Designing a minibinder against 5-hydroxyisourate hydrolase

The binder covered a patch of 5-hydroxyisourate hydrolase made up of the target's C-terminal strand and the loops beside it, a surface rich in serines and aromatic side chains. Every structure and outcome here was computed from modeled complexes, and none was measured.

The target: MSSASDISPLSTHVLNTGDGVPAQRMTLSLHRLEPRITVWSLVTVGSTNEDGRCPGLISRDAFTPGMYKMRFETQQYWESLGQSSFYPYVEIIFTITDVDQRLHVPLLISRFSYSTYRGS

The starting binder, 91 residues long: GIELNTVMAFGDKEEFKKDAKNILKLAEKLEKKAKDGVTVRIKIEPPKDPKKVKTFSDVFNASPDPEERKKKEKEVIKKAKKFLEDFIKNN

Predicted complex (target, then binder):
């Protein structure tokens, strides 16, 4: 009982690979596409913690099949460190069909690059 | 399989080399985890400096045959490395 309620079905981990550290205090948001009207609806706004993670992105009950977008405010992050970024933000768009699985959407960044990966 | 998507901009040559090295290490790590192989996609964007405008987008596709796909995914990492090394040499 407690393990399922304690773990978000959607997780992320943001790593600053340019400096070799977790990306702390990065603002991010999660949206879900409303297909009937083709509008992104806000689900969650949060920030990464000291480990570069953002717990509680979405509850199991709210995590339904559909298209989701995770937006990371990467320029704000780099600016908070006194640096600049080529990318003003990063968006990762993905589709969920099996809500019983947990999905991990990592982001690896430097000032001039970003990477993400997903298994299938 | 595992799909790795990377977007890079070329601004500073030494930072690009560092980014390329880190991305290739990640691709190798993911290849060891992959059940059905790995797909590597790298897009290199020019910096905001208009005199260095160079757009490249490439997709390293896997074979539809799962067994052949696994072999070709290992070749994909070698091709990604050569692509990045050639880009560095020519820029």
């Amino acid at each position: 009982m407690s393990s399922a309620s304690d773990i978000s079905p959607l997780s992320t981990h943001v790593l600053n690979t340019g400096d070799g550290v977790p990306a702390q205090r990065m603002t991010l948001s999660l949206h879900r596409l409303e297909p009937r009207i083709t509008v992104w609806s806000l689900v969650t706004v949060g920030s990464t913690n000291e480990d570069g993670r953002c717990p509680g992105l979405i509850s199991r009950d709210a995590f339904t099949p559909g298209m989701y977008k995770m937006r990371f405010e990467t320029q704000q992050y780099w600016e908070s460190l006194g640096q600049s970024s080529f990318y003003p933000y990063v968006e990762i768009i993905f589709t969920i069909t099996d809500v019983d699985q947990r999905l991990h959407v990592p982001l690896l960044i430097s000032r001039f690059s970003y990477s993400t990966y997903r298994g299938s | 399989g595992i799909e790795l998507n990377t977007v890079m901009a070329f601004g500073d040559k030494e930072e690009f080399k560092k980014d390329a090295k880190n991305i290739l290490k990640l691709a190798e790590k993911l290849e060891k985890k992959a059940k059905d192989g790995v797909t590597v996609r790298i897009k290199i964007e020019p910096p905001k400096d208009p005199k260095k405008v160079k757009t490249f987008s490439d997709v390293f596709n896997a074979s539809p045959d799962p067994e052949e796909r696994k072999k070709k995914e290992k070749e994909v990492i070698k091709k990604a490395k050569k692509f990045l090394e050639d880009f560095i040499k020519n820029n």

The binder's first strand ran alongside the target's, with residues 1, 3, 5, 7 and 9 making backbone hydrogen bonds to the target's Ser120, Arg118, Thr116, Tyr114 and Phe112, respectively. The binder's first helix lay over the same stretch, and its second strand reached the target's Tyr87. Each variant was made from the best binder so far, called the template, and compared with it.

Compared with the starting template, the binder carrying Ile2 to Asp, Leu4 to Val, Lys18 to Arg and Leu30 to Phe showed a large loss of predicted affinity. Ile2 and Leu4 had rested against the target's Tyr117. Phe30 still touched that ring, but Asp2 left it and Val4 only grazed it, so thinner hydrophobic cover was a likely cause.

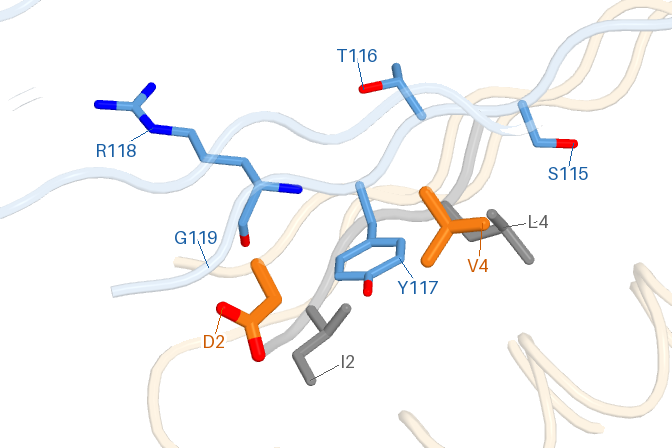
Ile2 to Asp and Leu4 to Val near target Tyr117 and Arg118, with old side chains gray, new ones orange and target residues blue. In every panel, a dashed line is a polar contact in that particular model; a bond that most other predictions lack is treated as absent in the text.

Consider Glu15 to Tyr with Asp19 to Leu, which greatly worsened predicted binding. Glu15 had formed a salt bridge with the target's Arg111, and Asp19 a hydrogen bond with its Ser110. Both replacements lay against the target's Phe112, but those polar links were gone, and the added packing apparently could not make up for them.

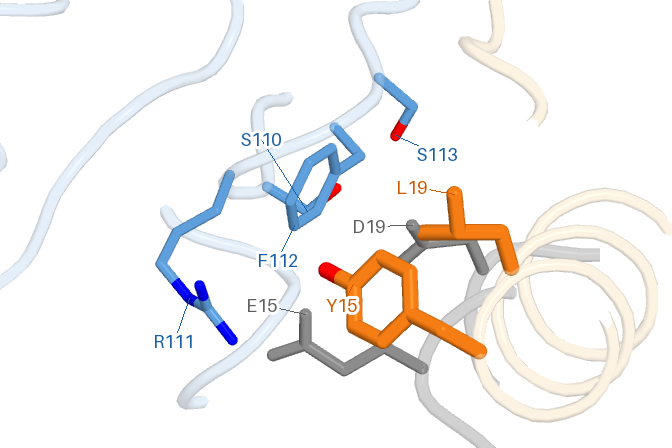
Glu15 to Tyr and Asp19 to Leu beside target Ser110, Arg111, Phe112 and Ser113.

Honestly, the Val7 to Lys and Gly11 to His mutant looked like a wash in the predictions. Lys7 kept the backbone bond and packing with the target's Tyr114 but lost Tyr87, while His11 found a new contact on the target's Phe112. The changes may have offset each other, or mattered little.

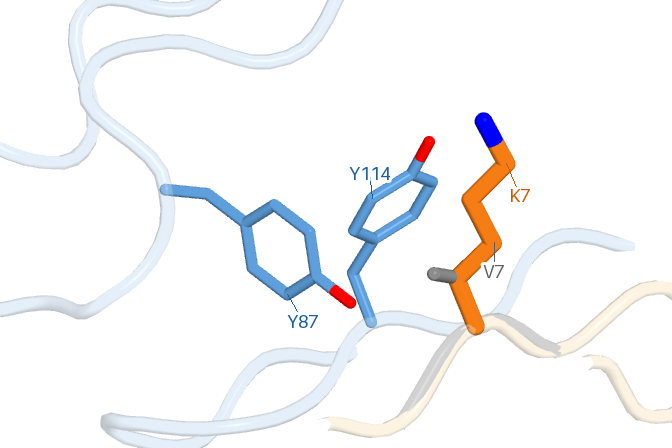
Val7 to Lys beside target Tyr87 and Tyr114.

With Leu4 to Val, Ala9 to Asp, Lys18 to Ile and Glu45 to Ala, predicted affinity fell far below the template's. Val4 still reached the target's Tyr117, but Ala45 lost the hydrogen bond to its Tyr87. Asp9 gained a backbone-mediated bond to Tyr87 while giving up packing on the target's Phe112. Placing a charge among aromatic rings was plausibly costly.

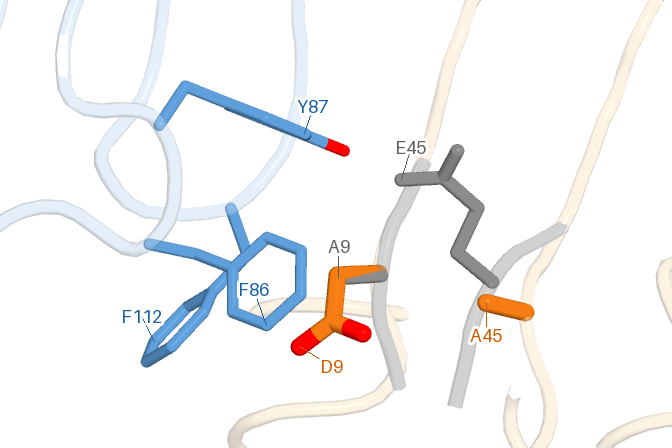
Ala9 to Asp and Glu45 to Ala near target Phe86, Tyr87 and Phe112.

Take Gly1 to Arg, Leu4 to Phe, Ala9 to Pro and Lys48 to Met, which together made predicted binding much worse. No reliable complex emerged, so there were no new contacts to read. Proline lacks a backbone amide hydrogen, and at position 9 it may have disrupted the pairing with the target's Phe112.

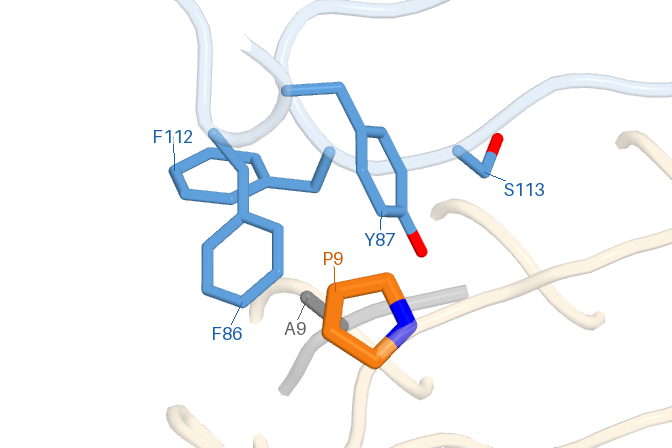
Ala9 to Pro beside target Phe86, Tyr87, Phe112 and Ser113.

The Asn5 to Pro and Lys18 to Arg mutant looked like a big predicted step backward. Its placement was also uncertain. The binder's Lys18 had only brushed the target, whereas Asn5 had paired with the target's Thr116 in the middle of the strand, making proline the likelier culprit.

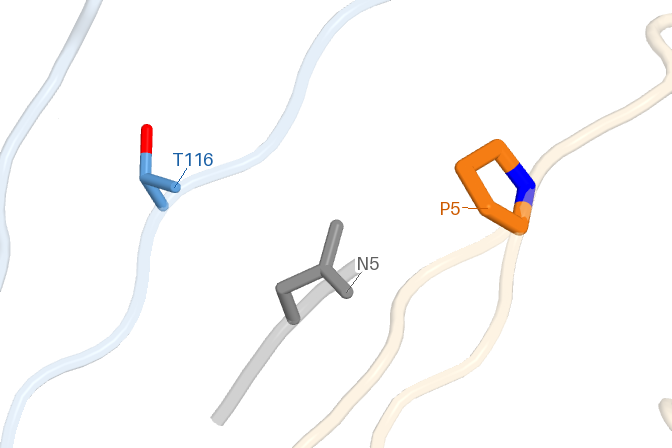
Asn5 to Pro beside target Thr116, with the variant laid onto the template's pose.

Relative to the template, the variant with Ala9 to Ile, Lys18 to Arg, Leu30 to Ile and Glu45 to Asp lost predicted affinity. Ile30 stayed on the target's Tyr117. Ile9 added contact with the target's Tyr87, but the binder's Val7 and the shorter Asp45 both lost touch with that ring. A branched residue at position 9 may have crowded the site.

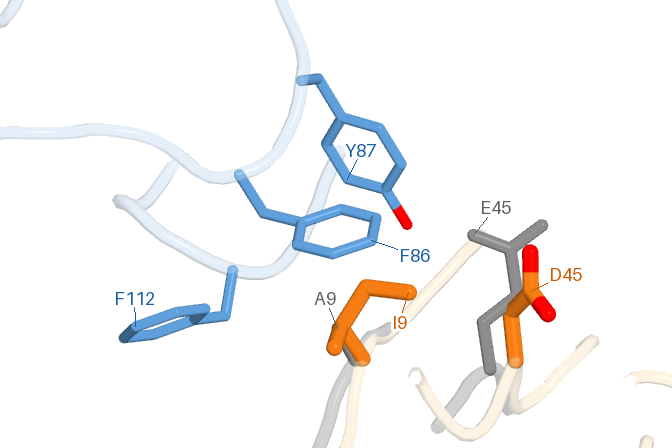
Ala9 to Ile and Glu45 to Asp near target Phe86, Tyr87 and Phe112.

Next came Gly1 to Tyr, Asp19 to Phe, Leu26 to Asp and Pro46 to Val, which sharply weakened predicted binding. The binder had no dependable position on the target. Phe19 could not replace the hydrogen bond to the target's Ser110, and Asp26 put a charge where leucine had met the target's Leu108 and Tyr117. Either could have contributed.

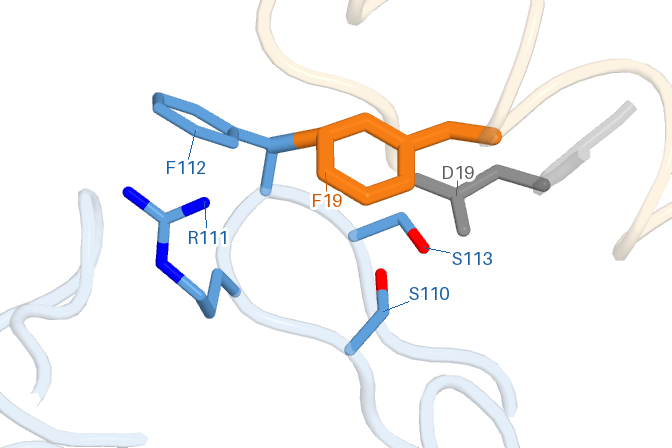
Asp19 to Phe beside target Ser110, Arg111, Phe112 and Ser113.

The Ala9 to Val and Ile23 to Gln mutant looked like a step backward in predicted binding. Position 23 only skimmed the target's Ser115 before and after. Val9 traded packing on the target's Phe112 for Tyr87, which the binder's Val7 no longer reached, again suggesting that alanine fitted this spot better.

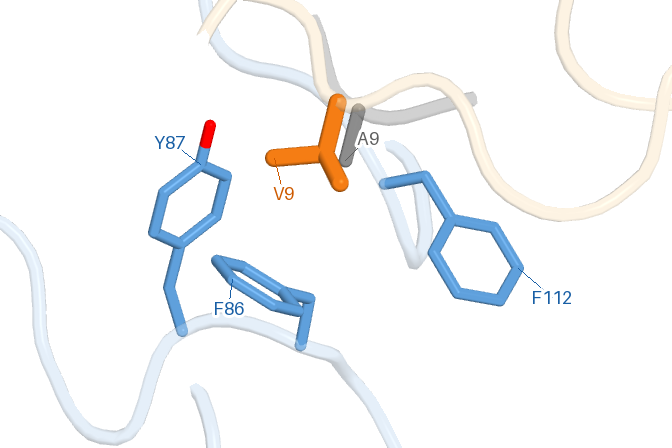
Ala9 to Val beside target Phe86, Tyr87 and Phe112.

Against the template, Leu4 to Phe, Asn5 to His, Thr6 to Met and Leu26 to Ala brought a steep drop in predicted affinity. His5 preserved the backbone pairing, and Phe4 spread from the target's Tyr117 onto Leu108 and Ser115. However, Met6 lost the hydrogen bond to Ser115, and Ala26 largely withdrew from Leu108 and Tyr117. Those losses probably outweighed phenylalanine's wider reach.

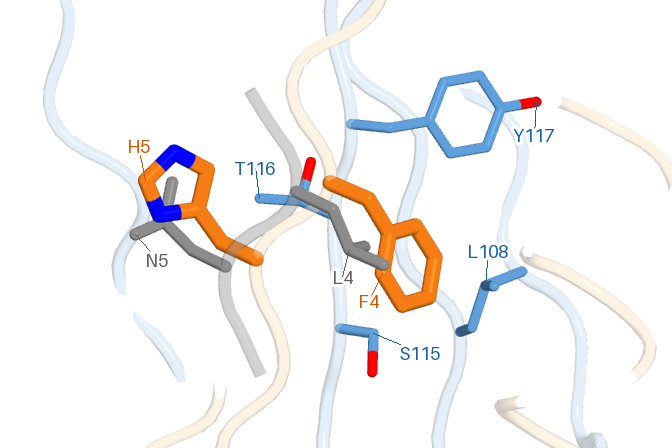
Leu4 to Phe and Asn5 to His near target Leu108, Ser115, Thr116 and Tyr117.

Consider Gly1 to Pro, Ile2 to Asp, Met8 to Phe and Leu30 to Gly, which left predicted binding far poorer. The complex could not be modeled with confidence. Ile2 and Leu30 had both covered the target's Tyr117, a job neither aspartate nor glycine suits, and glycine may also have loosened the helix.

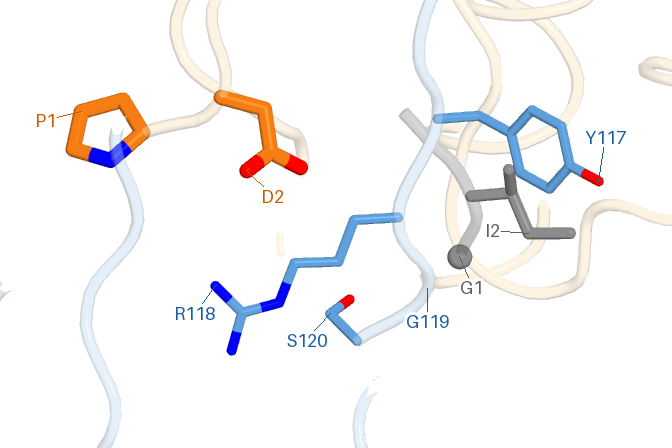
Gly1 to Pro and Ile2 to Asp near target Tyr117 through Ser120, with the variant laid onto the template's pose.

Honestly, the Val7 to Ser and Glu45 to Gln mutant looked like an improvement in predicted binding. Ser7 held on to the target's Tyr114, though not Tyr87. Gln45 swapped the hydrogen bond to Tyr87 for packing on the target's Phe86, and the binder's Asn22 gained a bond to the backbone of the target's Thr17. A neutral amide may suit this aromatic loop better than an acid, although neither mutation was tested alone. Both went into the new template.

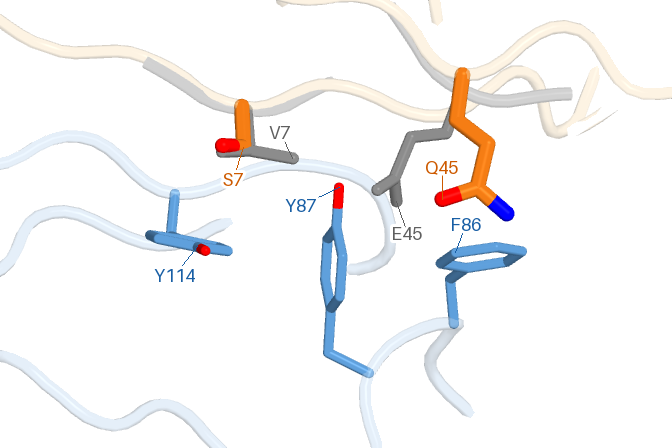
Val7 to Ser and Glu45 to Gln near target Phe86, Tyr87 and Tyr114.

Compared with that template, the binder carrying Pro47 to Val and Arg69 to Lys showed essentially no change in predicted affinity. Val47 reached the target's Phe86, where proline had made no lasting contact, and position 69 stayed off the interface. The binder's Ala9 gained a bond to the target's Tyr87, while its Asn22 lost the one to Thr17, perhaps evening things out. Neither mutation was kept.

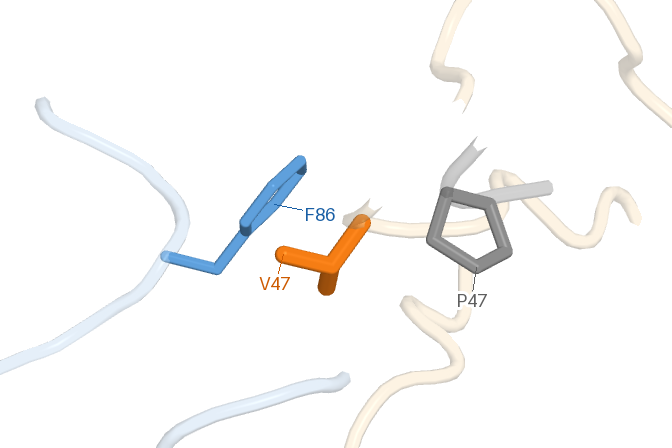
Pro47 to Val beside target Phe86.

Take Gly11 to Lys, Ile23 to Val, Pro47 to Val and Leu84 to Phe, which improved predicted binding. Lys11 lay against the target's Phe112, which glycine had hardly reached, and Val47 again met its Phe86. Val23 still only skimmed the target's Ser115, Phe84 stayed off the interface, and the binder's Asn22 bond disappeared. Covering both rings may have helped, but contacts from His11 or Val47 had brought no gain in earlier variants, so the credit stayed with the group. All four mutations entered the template.

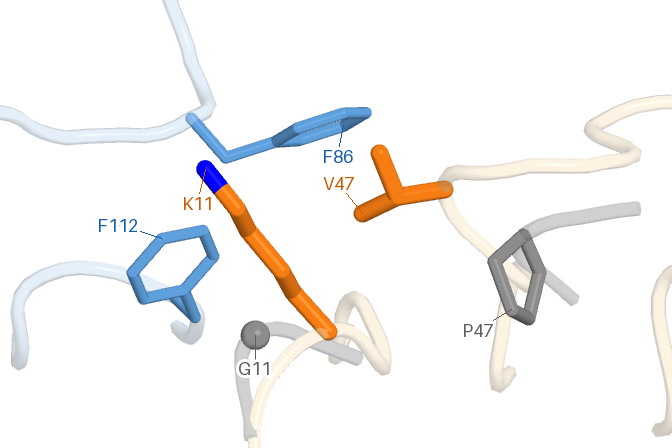
Gly11 to Lys and Pro47 to Val beside target Phe86 and Phe112.

The Leu4 to Ile, Asn5 to Leu, Met8 to Phe and Leu26 to Ala mutant looked like a major predicted setback. Ile4 kept the target's Tyr117, Leu5 added packing on its Thr116, and the binder's Glu3 gained a salt bridge to Arg118. But Phe8 lacked the backbone-mediated bond to the target's Tyr87 that Met8 now made, Ala26 scarcely reached Leu108 or Tyr117, and the binder's Ile2 and Gln45 lost their aromatic partners. Reduced packing again seemed a likely cause.

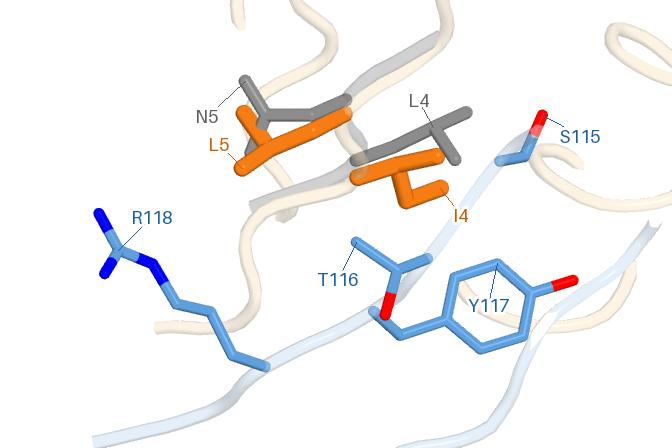
Leu4 to Ile and Asn5 to Leu along target Ser115 through Arg118.

In comparison to the template, Ser7 to Pro with Val47 to Pro gave a large loss of predicted affinity. No trustworthy pose was found. In this template, Ser7 had added a side-chain hydrogen bond to its backbone pairing with the target's Tyr114. Pro47 gave up the valine that touched the target's Phe86, but earlier templates had tolerated it, pointing to Pro7 as the main problem.

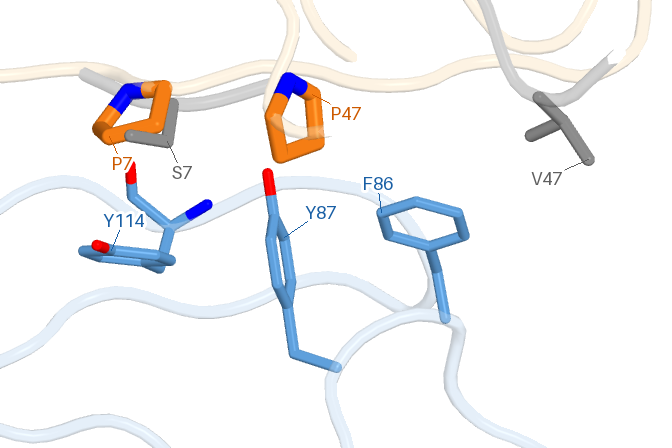
Ser7 to Pro and Val47 to Pro near target Phe86, Tyr87 and Tyr114.

Consider Met8 to Lys, Ala9 to Phe, Leu26 to Ile and Gln45 to Glu, which badly hurt predicted binding. With the pose unresolved, the cause remained a guess. Phe9 may have been too large for alanine's place by the target's Phe86 and Phe112, and Lys8 brought a charge to where methionine had rested on its Ser113.

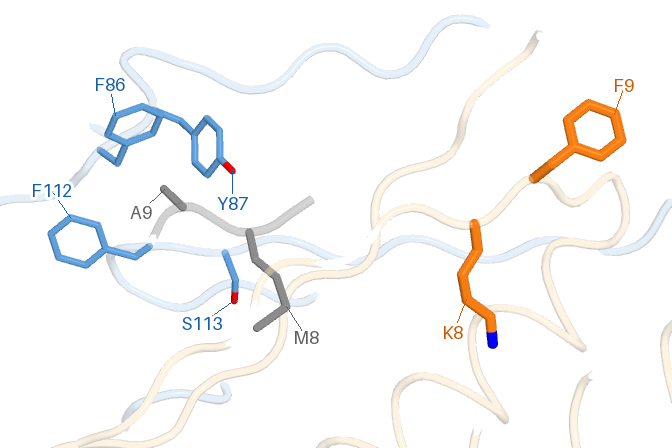
Met8 to Lys and Ala9 to Phe near target Phe86, Tyr87, Phe112 and Ser113, with the variant laid onto the template's pose.

The Ile2 to Arg, Glu3 to Asp, Asp19 to Phe and Leu30 to Pro mutant looked like a long step backward in the predictions. It too lacked a convincing pose. It replaced hydrophobic partners of the target's Tyr117, removed the acid that bonded to its Ser110 and put proline in a helix, any of which could have hurt.

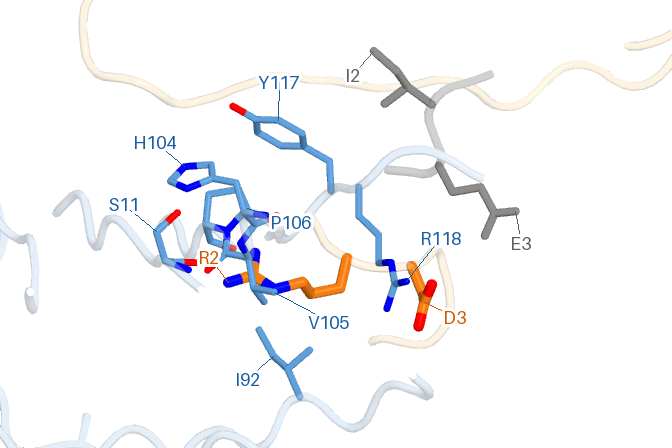
Ile2 to Arg and Glu3 to Asp near target Pro106, Tyr117 and Arg118, with the variant laid onto the template's pose.

Measured against the template only in the model, Ser7 to Asn with Ala62 to Pro left affinity about the same. Asn7 reproduced serine's hydrogen bonds and packing with the target's Tyr114, suggesting that either small polar residue could serve. Position 62 sat in a loop with no stable target contact. The template stayed as it was.

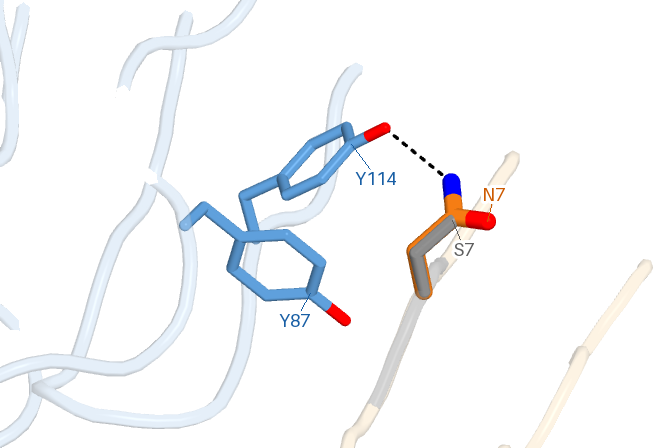
Ser7 to Asn beside target Tyr87 and Tyr114.

The best design overall carried Val7 to Ser, Gly11 to Lys, Ile23 to Val, Glu45 to Gln, Pro47 to Val and Leu84 to Phe. It had a confidently modeled interface and was predicted to bind far better than the start.

Its sequence: GIELNTSMAFKDKEEFKKDAKNVLKLAEKLEKKAKDGVTVRIKIQPVKDPKKVKTFSDVFNASPDPEERKKKEKEVIKKAKKFFEDFIKNN

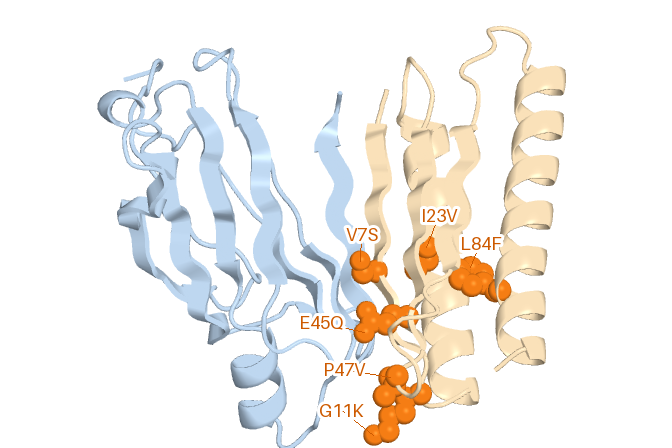
The whole final complex, with the target pale blue, the binder pale orange and side chains that differ from the start as orange spheres.

For this target, the predictions favored an unbroken binder strand paired with target residues 112 to 120, without proline at binder positions 5, 7 or 9. They favored hydrophobic cover for the target's Tyr117 and Leu108, supplied by the binder's Ile2, Leu4, Leu26 and Leu30. The binder's Thr6, Glu15 and Asp19 provided polar links to the target's Ser115, Arg111 and Ser110, and its Met8 rested on Ser113. Variants that shrank or charged the hydrophobic residues, or removed those links, fared poorly, though always with several mutations at once.

Around the target's Phe86, Tyr87, Phe112 and Tyr114, the predictions favored a small alanine at binder position 9, avoiding branched, bulky or charged replacements, and serine or asparagine at 7. The best modeled combination also placed neutral Gln45 and Val47 against the target's Phe86, and the long side chain of Lys11 against its Phe112.